User: The target is a mycothiol-dependent maleylpyruvate isomerase metal-binding domain-containing protein from Actinomycetota.

Target sequence: MDAYAELIAVAAGGRFRAPDGDGWTAEQIVAHVARNHEELITVTEAVLAGDEVRYDNRDSIDVRELNRYAASYGGLRGLADRVAETVTVLRDLASRLAERGNTLVPVRIQDGDDVLVDQPLPWGKLLELEEEVDVPRRLEQLEALRSG

Starting minibinder: ESESERTLKEILTELMDEGKDVWKVALRLVREIRENGDPDDPDDIREIMKAIRKLMLKALAEVADQ

Structure prediction before any mutation:
């Protein structure tokens, strides 16, 4: 089962405890995945169209935006549905990139307060990293909050 | 430096010494960790994936920086 399928199933069916300290709630974790997909979709569409575009993950890690986004989708169940919807769209767009995946897109990525990268990056590789590494990371983060 | 970070550095160093593409190696490692899991410490799995992501972003930045 791929990481998206597992994340969607866990989010839809699980019960979760509050995070330790200032960590993210289960809702915020799943909101991060779905909200980030919104930006990835927008940028991928622009790359396919040959338009100038940049990617910035700040809205997908801003707790205020995550809470607003989660509320707009009705909480954890609606967020799980939104992840399922957006991954379908994103995978379809990504399958059409071909050589356009080599497009250098200005990318700024933070992890908390640490700016990890702030420069043009090949867009297809970034999409691969987000699906293959970040989504499994968020699944493990979500599973760490499961009750019992 | 956690024990998980030390272990990750050792694994990546060994794979890099084999002359493999760092990007493909890191992706393979993430998939193996996810599928097999490290039963010793689940919180370490999360930190390992965070560290792998950070390393892969640095690798992308180095390749793109001409």
């Amino acid at each position: 089962m791929d990481a998206y399928a597992e994340l969607i199933a866990v989010a839809a069916g699980g019960r979760f405890r509050a995070p330790d300290g200032d960590g993210w709630t289960a809702e915020q974790i799943v909101a991060h995945v779905a909200r980030n997909h919104e930006e990835l979709i927008t940028v991928t569409e622009a790359v396919l169209a040959g338009d100038e575009v940049r990617y910035d993950n700040r809205d997908s890690i801003d707790v205020r935006e995550l809470n607003r986004y989660a509320a707009s989708y009705g909480g954890l169940r609606g967020l799980a549905d939104r992840v399922a919807e957006t991954v379908t769209v994103l995978r379809d767009l990504a399958s059409r990139l071909a050589e356009r995946g080599n497009t250098l897109v200005p990318v700024r990525i933070q992890d908390g307060d640490d700016v990890l990268v702030d420069q043009p990056l090949p867009w297809g590789k970034l999409l691969e990293l987000e699906e293959e590494v970040d989504v499994p990371r968020r699944l493990e983060q979500l599973e760490a909050l499961r009750s019992g | 430096e956690s024990e998980s970070e030390r272990t990750l550095k050792e694994i990546l160093t060994e794979l890099m010494d084999e002359g493999k593409d760092v990007w493909k190696v890191a992706l393979r490692l993430v998939r193996e960790i996810r599928e097999n899991g490290d039963p010793d410490d689940p919180d370490d799995i999360r930190e390992i994936m965070k560290a792998i992501r950070k390393l892969m972003l640095k690798a992308l930045a180095e390749v793109a920086d001409q």

Model: All structures and outcomes here are computational predictions, with no experimental test behind them.

User: The first design combines p.Asp43Ser and p.Asp65Glu in the binder's third helix. Asp43 grazes the target's Ala144, and Asp65 its Gln119. What happens?

Model: Predicted affinity stays about level, so the starting design remains the parent sequence. Ser43 makes no lasting contact, while the longer Glu65 rests against the target's Gln119. Both positions seem peripheral.

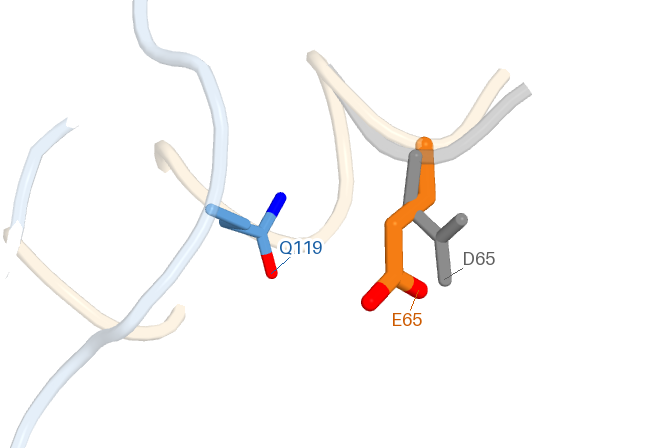
Binder p.Asp65Glu beside target Gln119, with the old side chain gray, the new one orange and target residues blue. Only one of the repeated predictions is pictured each time, with dashes for its possible hydrogen bonds; the text goes by what most predictions agree on, which may be fewer bonds.

User: What about p.Ile45Leu? Ile45, also in helix 3, lies against the target's Glu140.

Model: There is no appreciable change in predicted affinity, and the mutation is dropped. Leucine meets the same target residue, suggesting that either branching pattern serves here.

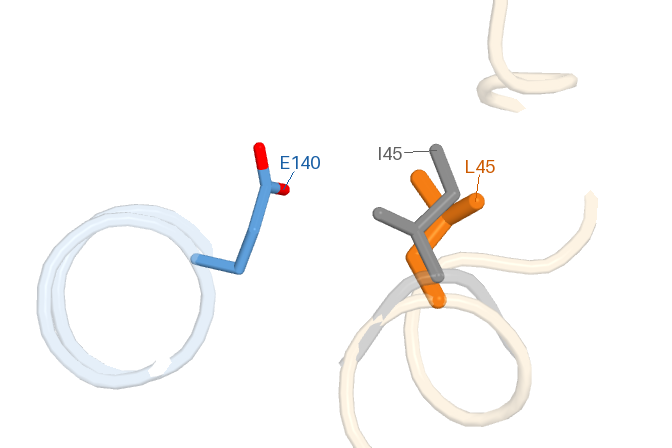
Binder p.Ile45Leu with target Glu140.

User: Near the end of that helix, Leu60 touches the target's Leu121, Pro122 and Lys125. How does p.Leu60Phe fare?

Model: Predicted affinity falls sharply, and leucine stays. The complex cannot be modelled reliably, so there are no new contacts to interpret. The site may fit leucine too closely to accept a rigid ring.

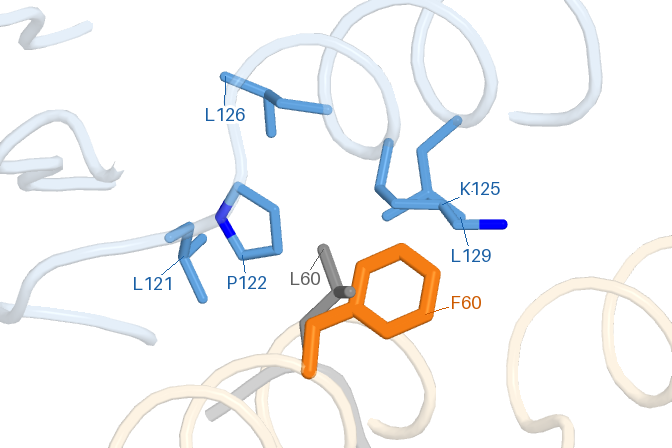
Binder p.Leu60Phe with target Leu121, Pro122, Lys125, Leu126 and Leu129.

User: And p.Met49Phe? Met49 sits in helix 3 against the target's Pro136, Arg137 and Glu140.

Model: This brings a large rise in predicted affinity and becomes the parent sequence. Phe49 touches the same target residues. Its flat ring probably covers the proline and the nonpolar stretches of the charged side chains better than flexible methionine does.

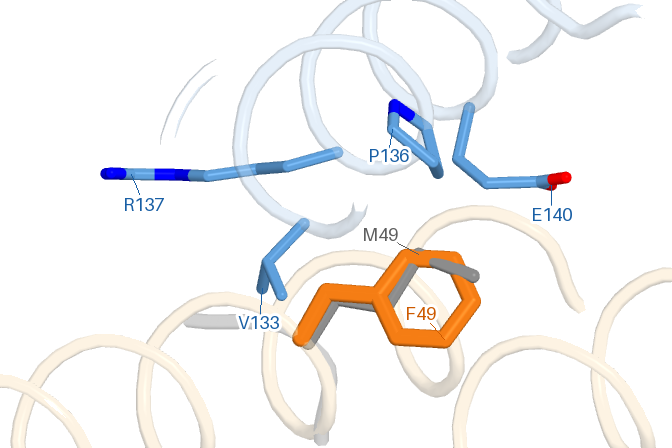
Binder p.Met49Phe with target Val133, Pro136, Arg137 and Glu140.

User: A turn earlier, Arg46 leans on the target's Gln141. What does p.Arg46Tyr do?

Model: Predicted affinity rises, and Tyr46 joins the parent sequence. It keeps the target's Gln141 as a neighbor and also lies against its Arg137, forming a hydrogen bond with it. Trading a positive charge for a polar aromatic group plausibly suits the surroundings of that arginine.

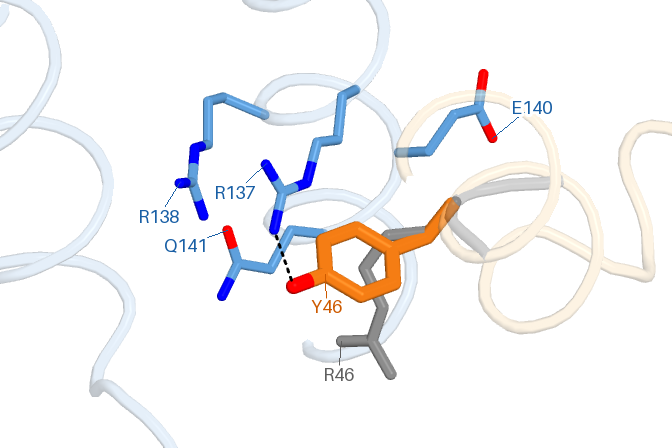
Binder p.Arg46Tyr with target Arg137, Arg138, Glu140 and Gln141.

User: Next come p.Arg53Tyr and p.Asp65Asn together. Arg53, midway along helix 3, touches the target's Leu129, forms salt bridges with its Glu130 and Asp134, and sits near its positive Arg137. Asp65 only brushes the target's Gln119.

Model: The pair leaves predicted affinity much as it is, and neither is kept. Tyr53 lies across the target's Leu129, Glu130, Val133 and Asp134, hydrogen-bonding to Glu130, while Asn65 hydrogen-bonds to its Gln119. These contacts, and relief from repulsion, may offset the lost salt bridges.

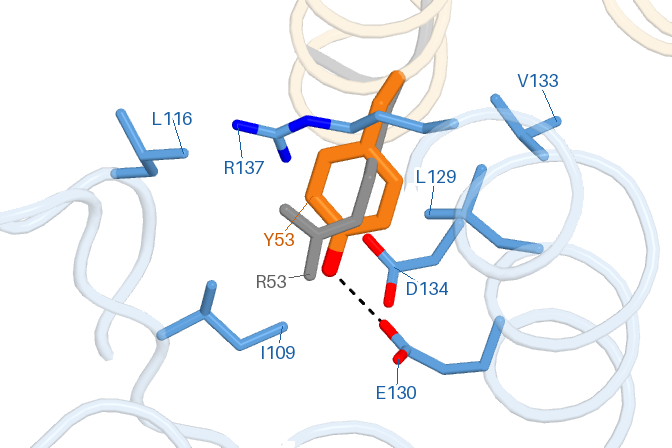
Binder p.Arg53Tyr with target Leu129, Glu130, Val133, Asp134 and Arg137.

User: What about p.Lys50Phe with p.Ala61Asp, both in helix 3? Lys50 lies against the target's like-charged Arg137. Ala61 touches the target's Gln119 and makes a backbone hydrogen bond with it.

Model: Predicted affinity falls steeply, so both are discarded. No dependable binding arrangement emerges. The ring might crowd the interface, or aspartate might bring charge into a close contact, but the two effects cannot be separated.

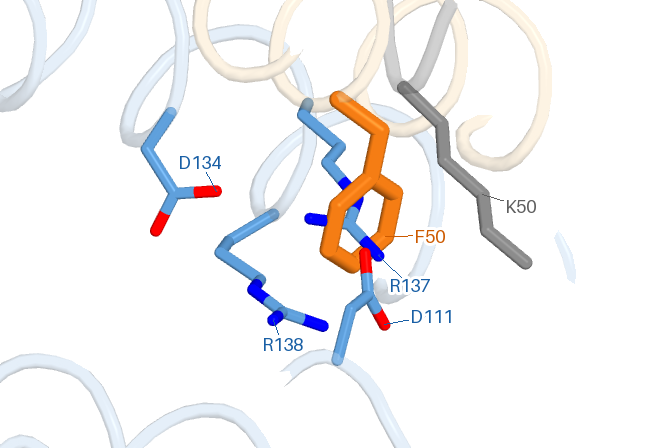
Binder p.Lys50Phe, overlaid on the parent's pose, with target Asp111, Asp134, Arg137 and Arg138.

User: How does p.Leu60Pro do, replacing the leucine that meets the target's Leu121, Pro122 and Lys125?

Model: The fall in predicted affinity is large, and the parent sequence stands. Again the binder cannot be placed with confidence. Proline lacks a backbone amide hydrogen and probably distorts the helix. Together with the phenylalanine result, this suggests a need for leucine's shape on an intact helix.

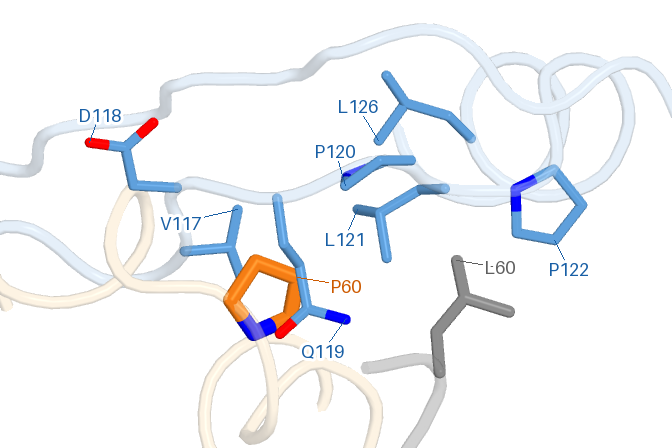
Binder p.Leu60Pro, overlaid on the parent's pose, with target Gln119, Pro120, Leu121, Pro122 and Leu126.

User: Now take p.Leu27Met with p.Ile52Ala. Leu27, in helix 2, rests on the target's Glu128 and Glu132. Ile52, in helix 3, skims its Val133.

Model: Predicted affinity falls, and neither carries forward. Both new residues keep the old contacts. Elsewhere, binder Arg31 gains a salt bridge to target Glu128, but binder Trp23 loses its hydrogen bond to that glutamate, and binder Val30 leaves target Pro136. Helix 2 may shift, though either mutation could be responsible.

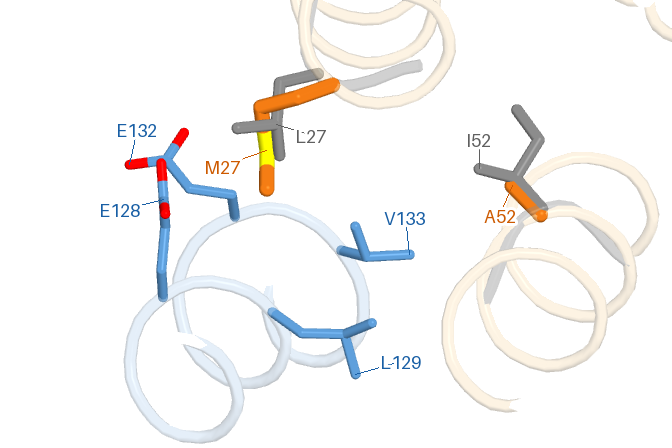
Binder p.Leu27Met and p.Ile52Ala with target Glu128, Leu129, Glu132 and Val133.

User: Trp23, in helix 2, covers the target's Lys125 and Leu129 and hydrogen-bonds to its Glu128. What comes of p.Trp23Phe?

Model: Predicted affinity holds roughly steady, and the parent sequence keeps tryptophan. Phe23 touches those same residues without the hydrogen bond, although binder Leu60 loses contact with target Leu121 and Pro122. Aromatic coverage seems to matter more here than the bond.

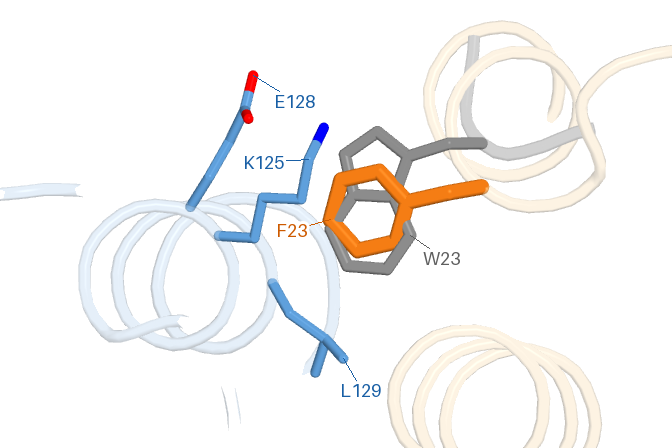
Binder p.Trp23Phe with target Lys125, Glu128 and Leu129.

User: And p.Asp65Asn alone, where the aspartate just reaches the target's Gln119?

Model: It makes little difference to predicted affinity and is not retained. Asn65 hydrogen-bonds to that glutamine, but a bond at an exposed helix end probably gains little over bonding to water. This also suggests that p.Arg53Tyr is close to neutral in the earlier pair.

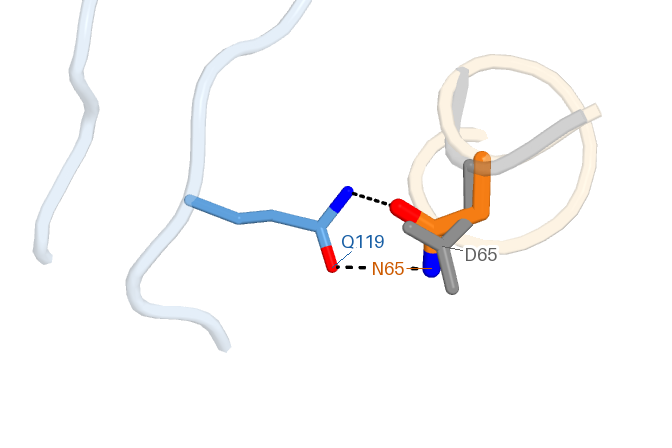
Binder p.Asp65Asn with target Gln119.

User: What about p.Lys24Glu with p.Lys50Asp? Lys24, in helix 2, has no stable contact with the target, while Lys50 lies against its positive Arg137.

Model: Predicted affinity rises, and both enter the parent sequence. Glu24 still makes no stable contact. Asp50 forms a salt bridge with target Arg137, despite sitting near the negative target Asp111. Binder Arg53 and Lys54 now pair with that Asp111, and Arg53 gives up target Leu129 and Glu130. Turning repulsion into attraction at position 50 is a likely explanation, but neither mutation is tried alone.

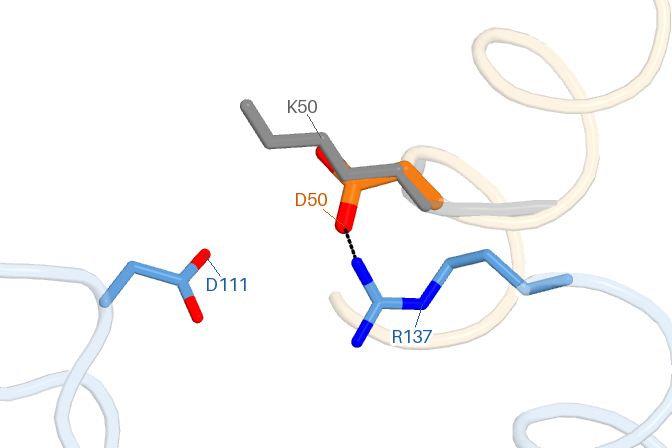
Binder p.Lys50Asp with target Asp111 and Arg137.

User: Met56, in helix 3, reaches the target's Leu129 and Val133. What follows from p.Met56Thr?

Model: A fall in predicted affinity follows, so methionine stays. Thr56 retains the target's Leu129 but loses its Val133. A short, polar side chain probably covers this hydrophobic patch poorly, and threonine is also less comfortable in a helix.

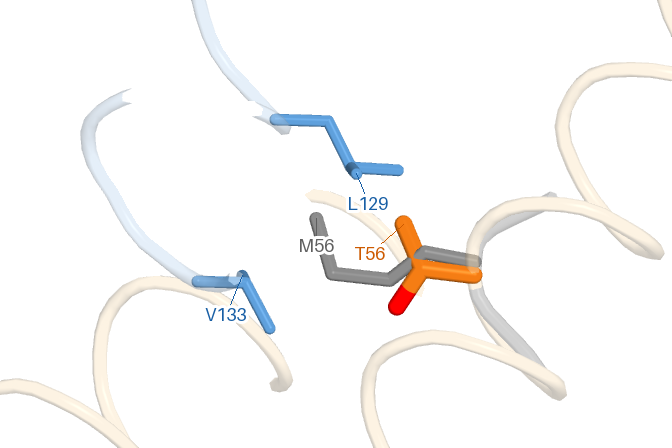
Binder p.Met56Thr with target Leu129 and Val133.

User: Consider p.Trp23Phe with p.Arg34Phe, both in helix 2. Trp23 meets the target's Lys125, Glu128 and Leu129. Arg34 touches its Ala3 and Pro136, hydrogen-bonds to its Met1 backbone and forms a salt bridge with its Glu6.

Model: Together they make predicted affinity fall, and both are set aside. Phe23 keeps its neighbors without the hydrogen bond to target Glu128. Phe34 touches target Met1, Ala3, Pro136 and Leu139 but cannot make arginine's polar interactions. Since p.Trp23Phe alone is about neutral in an earlier parent sequence, position 34 is the likelier cause.

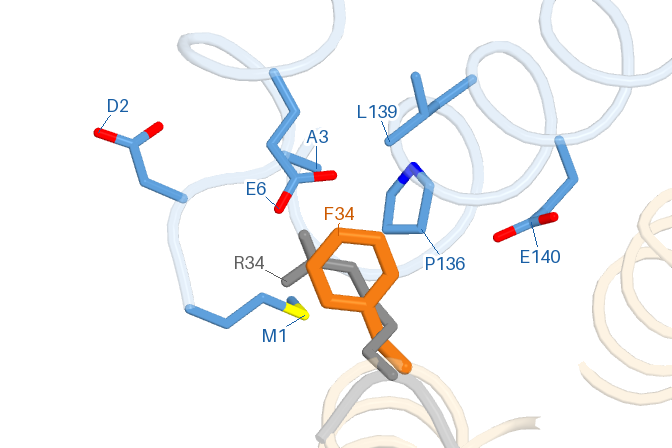
Binder p.Arg34Phe with target Met1, Ala3, Glu6, Pro136 and Leu139.

User: Phe49 lies over the target's Pro136, Arg137 and Glu140. How does p.Phe49Gln compare?

Model: Predicted affinity falls a long way, and Phe49 remains. Glutamine touches target Pro136 and Arg137 and hydrogen-bonds to the latter's backbone, but loses target Glu140. As with the comparison to methionine, broad nonpolar coverage appears to be what counts, and a hydrogen bond does not replace it.

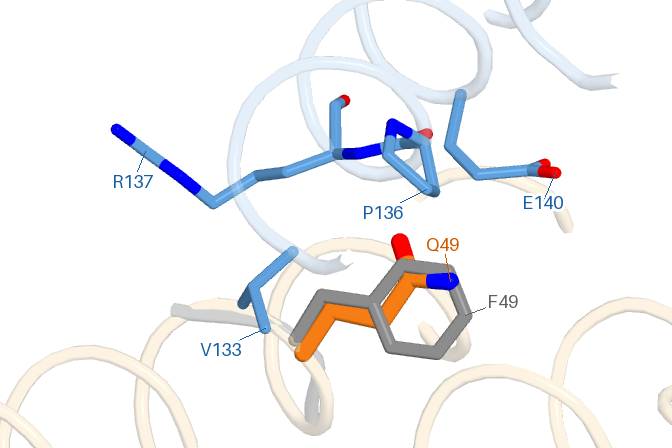
Binder p.Phe49Gln with target Val133, Pro136, Arg137 and Glu140.

User: And p.Arg53Asp? Arg53 now forms salt bridges with the target's Asp111 and Asp134 while lying against its Arg137.

Model: Here predicted affinity falls heavily, leaving the parent sequence unchanged. Asp53 touches target Val133 and pairs with target Arg137, but sits near the like-charged target Asp134, and binder Tyr46 loses its hydrogen bond to Arg137. Given that tyrosine seems tolerated earlier, the trouble is probably a short, negative side chain among acidic neighbors, beyond the mere loss of arginine.

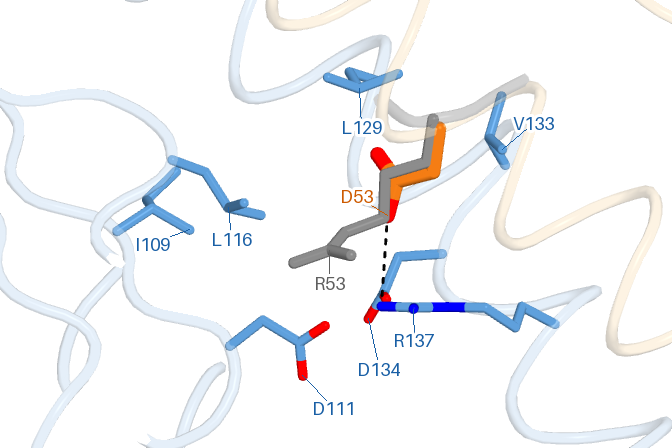
Binder p.Arg53Asp with target Asp111, Val133, Asp134 and Arg137.

User: Which design is best overall?

Model: It is the one carrying p.Lys24Glu, p.Arg46Tyr, p.Met49Phe and p.Lys50Asp. Its predicted affinity is far above that of the start, and its interface is modelled with confidence.

Final sequence: ESESERTLKEILTELMDEGKDVWEVALRLVREIRENGDPDDPDDIYEIFDAIRKLMLKALAEVADQ

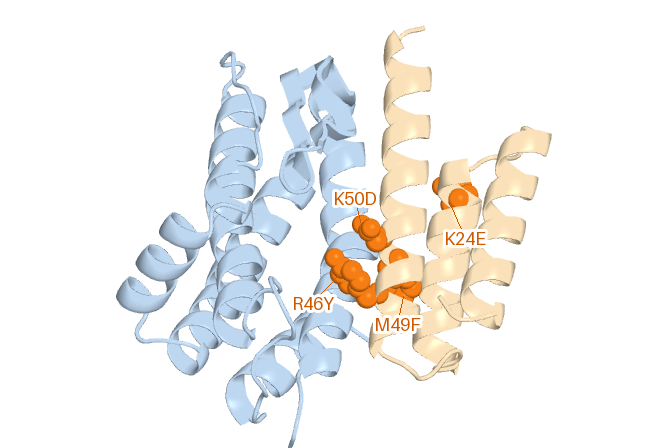
The final complex, with the target pale blue, the binder pale orange and side chains differing from the start as orange spheres.

User: What does this target want from a binder?

Model: The predictions favor a third helix that combines nonpolar coverage with matched charges. Around the target's Pro136 and Arg137, that means phenylalanine at binder position 49, tyrosine at 46 and probably aspartate at 50. Binder Arg53 suits the target's Asp111 and Asp134, though tyrosine may also serve. Binder Met56 covers the target's Leu129 and Val133, and Leu60 fits against its Leu121 and Pro122.

In helix 2, they favor an aromatic residue at 23 and probably arginine at 34, facing the target's Glu6. Binder positions 43, 45 and 65 appear indifferent to the modest changes tried.

The substitutions to avoid, by these predictions, are glutamine at 49, aspartate at 53, threonine at 56, and phenylalanine or proline at 60. The pairs p.Lys50Phe with p.Ala61Asp and p.Leu27Met with p.Ile52Ala are also disfavored, without clear blame on any single mutation.